# Residue swaps in a minibinder against a DUF2087 domain-containing protein

An arginine stands out from a helix rich in alanine and leucine on the target, a DUF2087 domain-containing protein from Actinomycetes. It belongs to a largely nonpolar site built from helices, short strands and loops. The binder is a 73-residue, three-helix minibinder. All structures and outcomes here are computed, and none has been measured in an experiment.

Target sequence: MALGSSTSAEILAATGLAAPEAAPAIGRLLREGLVVPRGRGRLAVDEAALGAAAEIAGRRLREQAEAEQPDPGLRGYVRGTVLVRLPEDDDETRRAVLDHVAATTFEAGREYDERTVTDLLRPWCEGAAVDPVSLRRSLVDDGFLHRESGSYRLVSLVGPGSSS

Starting binder sequence: MSKKKRKNKKRIKELKKYMKFLLKGDSPDFKAEALLAMLLYRSLLKQGILSDEDKKEFEELFEKIRKKLEKNR

Computed backbone of the complex, before any changes:
């Protein structure tokens, strides 16, 4: 098997793709000029395209990450309405994530009982990064929810001049 | 370090970065990007510029990519 150029059969074997799956992908690479035919069904990559390939893939990953979470400070932690990760060693990021969860989940001026709070937090925990009870405790401990006599409410602003 | 050796070291680093990015995302073009990564790896391997450590790392990354391709069937 020649290294550095590949037949369609070699590509299928190495990737495990069936021909109908691989053909559109090969066609795209040919149209973009990232792969060139070498005759006898062989395909080769232009080595100068390595930087271009990295940029294309990087742009697509950034676009996907932006679509899943537009706020750059929350990327890697929040995807839609699910917590992917809750940081323990970065207080600024941890507070931003918890602030987002609280502000998205609870209405200002409304009181909630403990069962309702836990039920509202459960969707955030579908990724299993944290359980709903632990998340509720974190929100109270870090000052985003206030608990009094089994009742919970959203703490108002955490900006300058806010009480902690 | 020679100009050619620095250029090759940069190319190896870029391909590792590309493969790692492929594993992180949900690209609709993942099949095409994985094929490109495989062809780029084979090109660098043919040139003989990869250390044994580099080859081991690339094989680990490509195995993860191949498993992701299988899951997307």
């Amino acid at each position: 098997m020649a290294l550095g150029s590949s037949t369609s059969a070699e590509i299928l074997a190495a990737t495990g793709l069936a021909a109908p799956e691989a053909a559109p992908a090969i066609g795209r690479l040919l149209r973009e000029g990232l792969v060139v035919p070498r005759g006898r069904g062989r395909l080769a990559v232009d080595e100068a395209a390595l930087g271009a390939a990295a940029e294309i893939a990087g742009r697509r990953l950034r676009e996907q990450a932006e679509a899943e979470q537009p706020d750059p400070g929350l990327r890697g932690y929040v995807r839609g309405t699910v917590l992917v990760r809750l940081p323990e060693d970065d207080d600024e990021t941890r507070r931003a994530v918890l602030d987002h969860v609280a502000a998205t989940t609870f209405e200002a001026g409304r009181e909630y009982d403990e069962r309702t709070v836990t039920d509202l937090l459960r969707p955030w925990c579908e990724g299993a990064a944290v359980d709903p009870v632990s998340l509720r405790r974190s929100l109270v401990d870090d000052g985003f929810l206030h608990r009094e006599s089994g009742s919970y409410r959203l703490v108002s602003l955490v900006g300058p001049g806010s009480s902690s | 370090m020679s100009k050619k050796k620095r250029k090759n070291k940069k190319r190896i680093k870029e391909l590792k970065k590309y493969m790692k990015f492929l594993l992180k995302g949900d690209s609709p073009d993942f099949k095409a990007e994985a094929l490109l990564a495989m062809l780029l790896y084979r090109s660098l391997l043919k040139q003989g510029i990869l250390s044994d450590e580099d080859k081991k790392e690339f094989e680990e990354l490509f195995e993860k990519i191949r498993k992701k391709l299988e899951k997307n069937r």

At the start, that arginine, target R60, forms a salt bridge with binder E33. Each round applies one or more swaps to the incumbent, the best design so far. Target residues are always identified as such, and all others belong to the binder.

Round 1. L22K is predicted to weaken affinity for the target. Neither leucine nor lysine at this helix 1 position keeps a steady contact with the target. Elsewhere, M38 loses target I11 and Q47 loses its hydrogen bond to target E47, while L35 and K46 gain contacts. The cost may be indirect, perhaps through the packing of the binder's own helices. The starting design remains the incumbent.

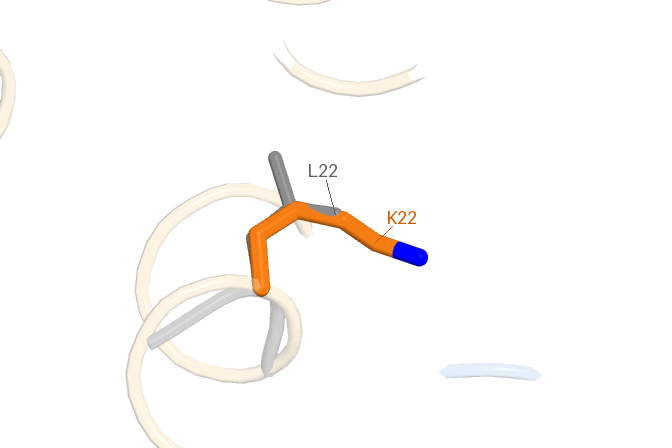
L22K, with the old side chain in gray overlaid on the new pose and the new one in orange; target residues, blue in the close-ups, are too distant to appear here. Dashes in these pictures mark polar contacts in a single prediction; the text follows the consensus of the predictions, so the two can differ.

Round 2. The modelled interface for A32D+L35A is likely far worse than the incumbent's. In helix 2, A32 rests on target A25 and L29, and L35 on target I11 and A25. The variant cannot be placed reliably on the target. Burying a charge and shrinking a nonpolar side chain could each be responsible, and both swaps are dropped.

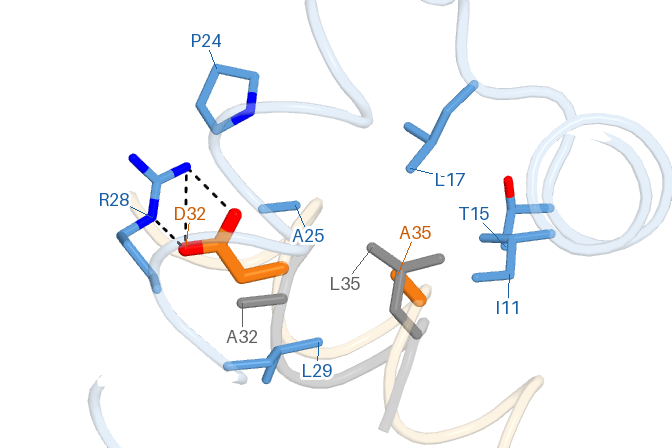
A32D+L35A, with target residues including I11, A25, R28 and L29.

Round 3. In silico, R66K should leave affinity about the same. Arginine and lysine both merely graze target A14 and T15 from helix 3, and the positive charge is preserved, which may explain the indifference. The swap is not kept.

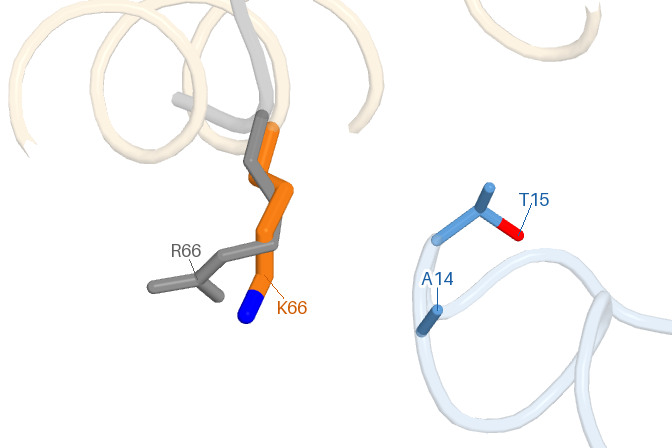
R66K beside target A14 and T15.

Round 4. L39T+R73Y is predicted to weaken affinity greatly. L39 lies loosely against target S6, V35, L43 and V45, while R73 forms a salt bridge with target E21 and a hydrogen bond to the backbone of target G16. No dependable bound arrangement emerges for the variant. Threonine may be too small and polar for its surroundings, and tyrosine cannot keep the salt bridge, but these effects are not separated. The incumbent stands.

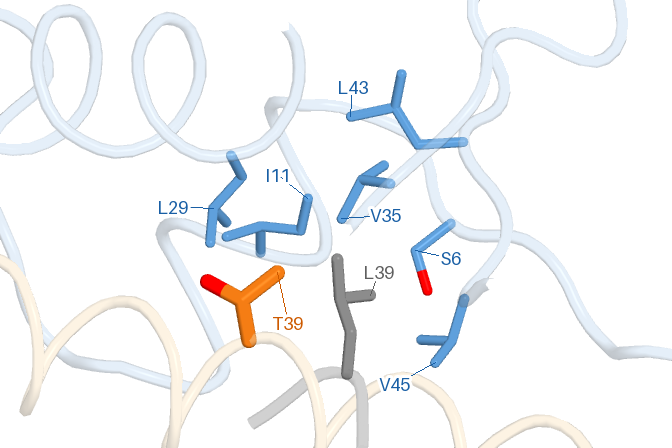
L39T among target S6, I11, L29, V35, L43 and V45.

Round 5. The computed interface for L39I+S43G is likely better than the incumbent's. Where leucine makes only glancing contacts, I39 settles against target I11 and V45. G43 gives up serine's hydrogen bond to target E47 and just reaches target L3 and G4, while Q47 moves its hydrogen bond from target E47 to the backbone of target L3. Isoleucine's shape, the room left by glycine, or both may seat helix 2 better. Both swaps are carried forward.

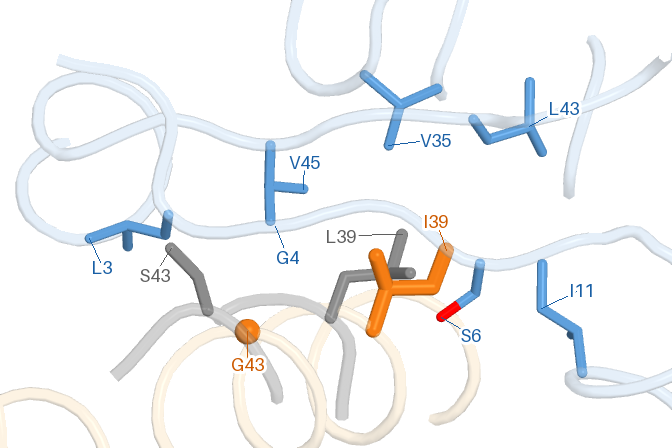
L39I+S43G, with target residues including L3, G4, I11 and V45.

Round 6. In silico, E33N+Q47K should lower affinity sharply. In the incumbent, E33 pairs with target R60, and Q47 lies against target L3 and hydrogen bonds to its backbone. The variant's placement is too uncertain to assign contacts. Removing an acid and adding a base makes a lysine-rich binder still more positive, which may compound the loss of the salt bridge. Neither swap is kept.

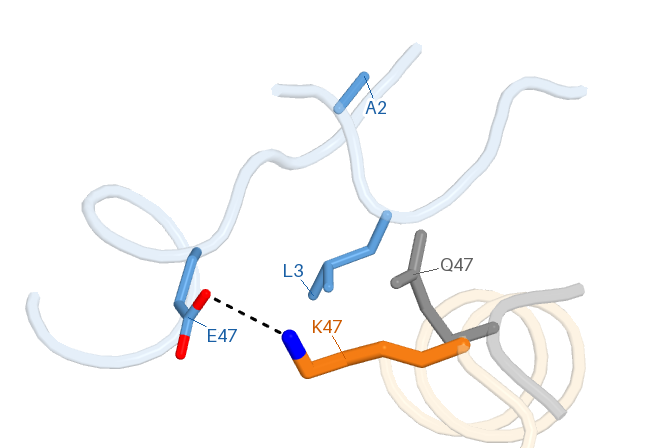
Q47K near target A2, L3 and E47.

Round 7. L36K+F62L is expected to weaken affinity greatly. L36 sits against target L29 and L34, and F62 against target A14, whereas the variant finds no reliable pose. A lysine charge among leucines is the more obvious chemical problem, although the pair does not isolate it. The incumbent is unchanged.

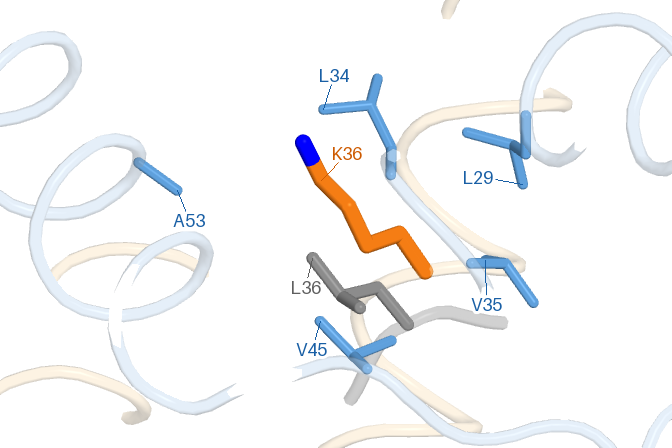
L36K among target L29, L34, V35, V45 and A53.

Round 8. The modelled interface for L35I is likely better than the incumbent's. Both side chains contact target I11, L17 and A22, but isoleucine trades target T15 and A25 for target L29. Elsewhere, L15 loses target L50. Since the two isomers are equal in size, the gain probably reflects shape, with branching nearer the backbone suiting this nonpolar patch. L35I is carried forward.

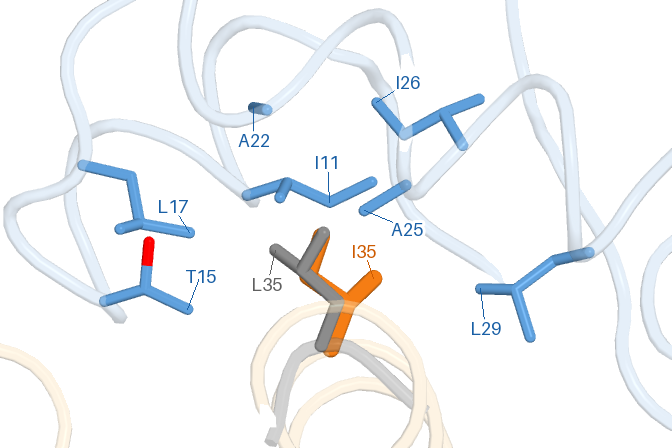
L35I, with target residues including I11, L17, A22 and L29.

Round 9. In silico, D26N+A32L should lower affinity by a large margin. Loop position 26 has no lasting target contact before or after. L32 keeps alanine's contacts with target A25 and L29 and adds target R28, but D29 stops packing against that arginine and E14 loses target A54. The larger side chain may wedge apart surfaces that alanine allows to meet. The pair is discarded.

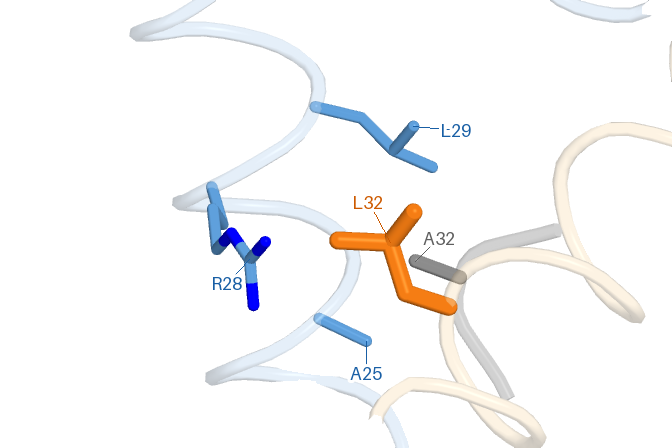
A32L beside target A25, R28 and L29.

Round 10. F21W is predicted to leave affinity essentially as it is. Tryptophan retains phenylalanine's contacts with target A57 and L61 and extends to target R60. The smaller ring apparently covers this part of the target helix well enough, and F21 stays.

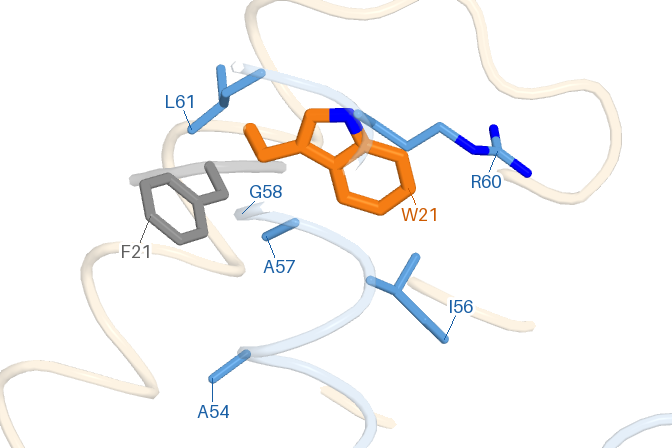
F21W, with target residues including A57, R60 and L61.

Round 11. The computed interface for E14L+D26N is likely better than the incumbent's. L14 meets target L50 and A54 just as glutamate does, but brings no charge to these nonpolar partners. N26 now brushes target R60 and Q64, and nearby P28 comes to rest on target R60. Either swap could contribute, and both are carried forward. Tolerance of D26N here suggests that A32L is the main problem in round 9.

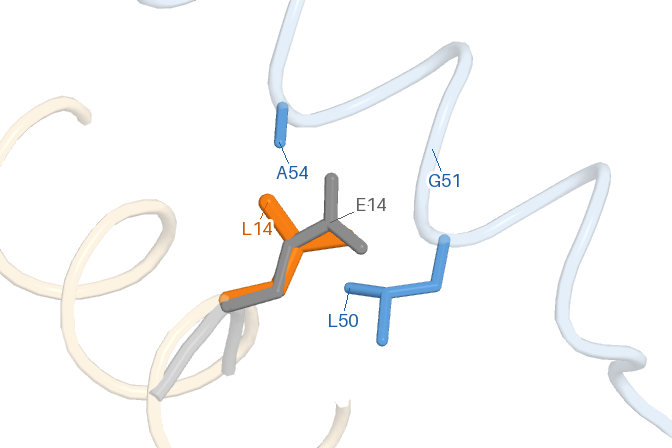
E14L beside target L50, G51 and A54.

Round 12. In silico, Y18F+L40A should not appreciably alter affinity. F18 keeps tyrosine's contacts with target A53, A54 and A57 and adds target L50. A40 only skims target L3, V45 and L50, against which leucine packs. Both swaps may be neutral, or a gain at one position may offset a loss at the other. Neither is adopted.

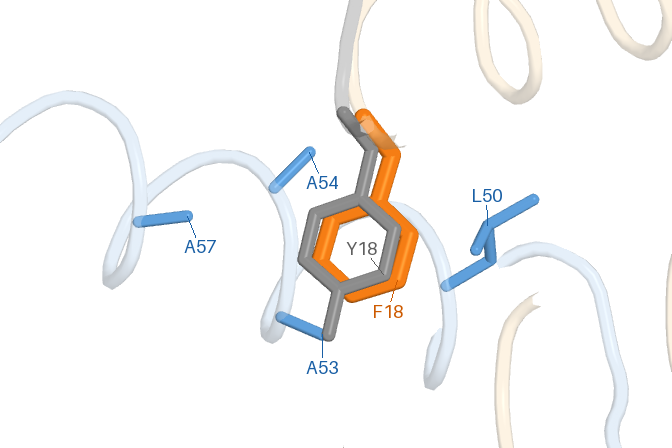
Y18F beside target L50, A53, A54 and A57.

Round 13. R42Y+Q47M is expected to leave affinity about the same. Y42 leans on target A14, which arginine scarcely reaches, while M47 forfeits the hydrogen bond to the backbone of target L3. The added packing may balance the lost bond, or neither may matter much. The incumbent stands.

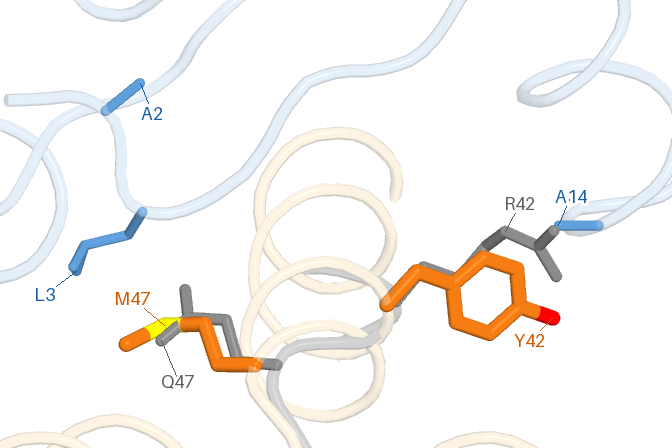
R42Y+Q47M with target A2, L3 and A14.

Round 14. The modelled interface for F62I is likely on a par with the incumbent's. Isoleucine loses phenylalanine's contact with target A14, while binder R42 gains a salt bridge to target E10. The ring's contact therefore seems dispensable, but the swap offers no clear advantage and is not kept.

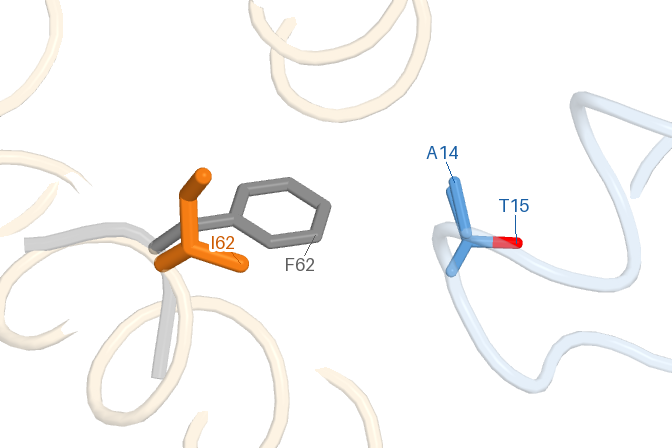
F62I with target A14 and T15.

Round 15. In silico, I39Y should lower affinity sharply. Tyrosine keeps target I11 and V45 but exchanges target G4 and S5 for target S6, V35 and L43. Although some contacts appear elsewhere, R11 and L40 both lose target L3, and D29 no longer packs against target R28. The ring and its hydroxyl are probably too bulky or too polar for this pocket, despite their wider reach. I39 stays.

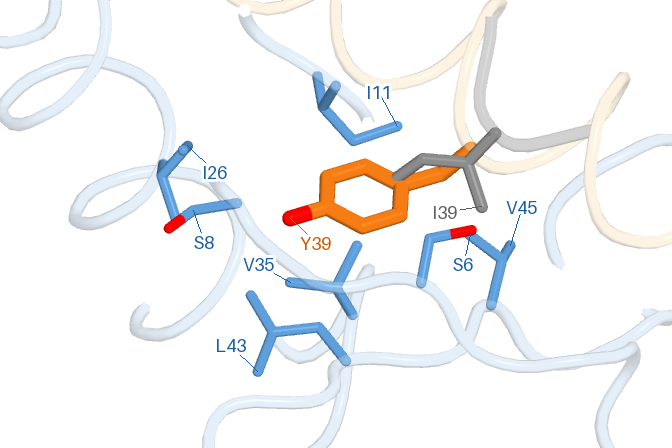
I39Y, with target residues including S6, I11, V35, L43 and V45.

Round 16. L69Y is predicted to leave affinity much as it is. Leucine is only in light contact with target T15 and L17, whereas tyrosine lies against both and hydrogen bonds to the backbone of target T15. F62 meanwhile loses target A14, so helix 3 may simply trade one contact for another. The swap is not adopted.

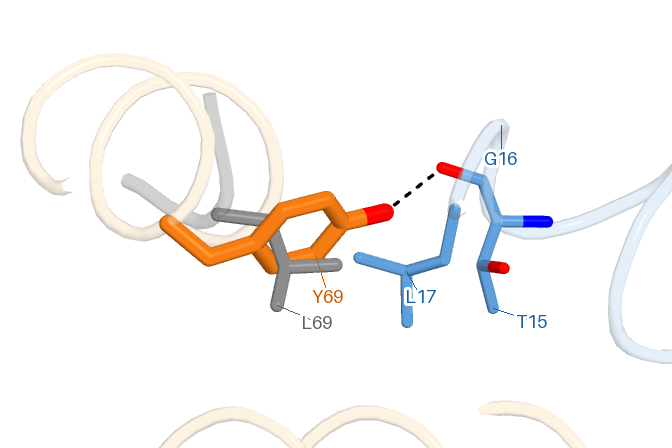
L69Y beside target T15, G16 and L17.

Round 17. The computed interface for K31P is likely about equal to the incumbent's. Proline gives up lysine's salt bridge with target E21 and only grazes target L17 and A25. That bridge seems to add little, and proline is often tolerated near the start of a helix, where this position lies. K31 stays.

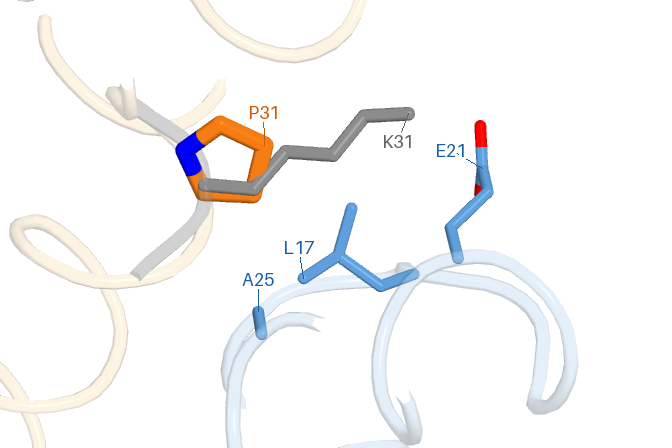
K31P near target L17, E21 and A25.

Round 18. In silico, F21Y+K46H should make little difference to affinity. Y21 keeps target A57 and L61, loses target G58, and adds target I56 and R60, with a hydrogen bond to the latter. H46 has no steady target contact, whereas lysine sits near the like charge of target R42. Both changes look helpful, so the contacts do not explain the flat outcome. Neither is kept.

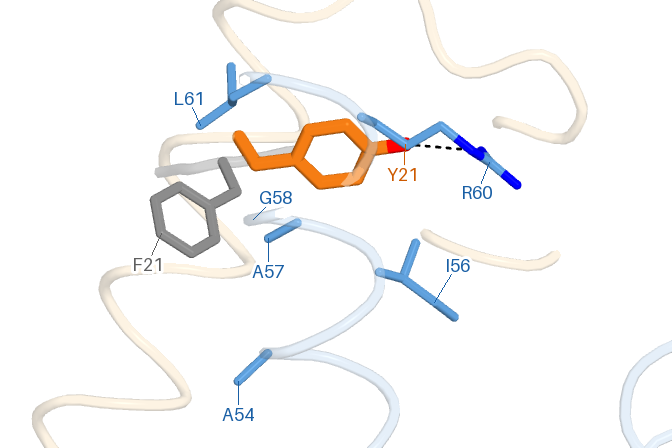
F21Y, with target residues including I56, A57, R60 and L61.

The best design overall is the incumbent from round 11, which carries E14L+D26N+L35I+L39I+S43G. Its interface is modelled with confidence and is predicted to be far better than that of the starting design.

Final binder sequence: MSKKKRKNKKRIKLLKKYMKFLLKGNSPDFKAEAILAMILYRGLLKQGILSDEDKKEFEELFEKIRKKLEKNR

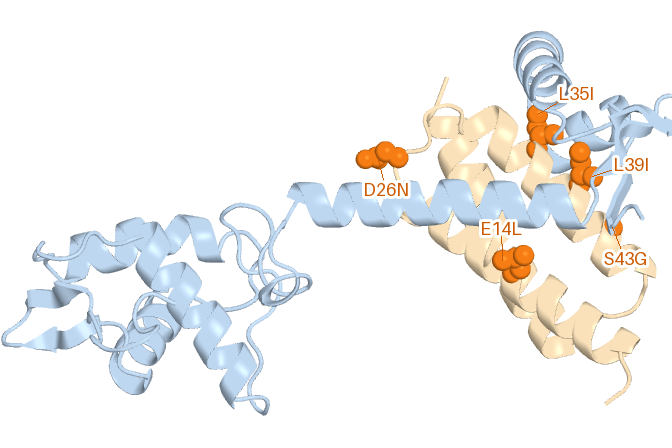
The final complex, with the target in pale blue, the binder in pale orange and the side chains that differ from the start as orange spheres.

For this target, the predictions favor a closely fitted nonpolar face on binder helix 2. Isoleucine suits position 35, against target I11, L17, A22 and L29. It also suits position 39, against target I11 and V45, although that gain comes jointly with G43. A small A32 and nonpolar L36 and M38 complete the face. On helix 1, the favored pattern is aromatic rings at 18 and 21, along the target helix from A53 to L61, and leucine at 14, tested only together with N26.

Around this core, the best design keeps salt bridges from R11, D29 and E33 to target E47, R28 and R60, respectively. Position 31 and helix 3 positions 62, 66 and 69 tolerate the swaps tried without a predicted gain. The predictions argue directly against tyrosine at 39 and lysine at 22. On the less certain evidence of paired swaps, they also favor avoiding charge at 32 or 36, bulk at 32, smaller side chains at 35 or 39, and loss of the acid at 33.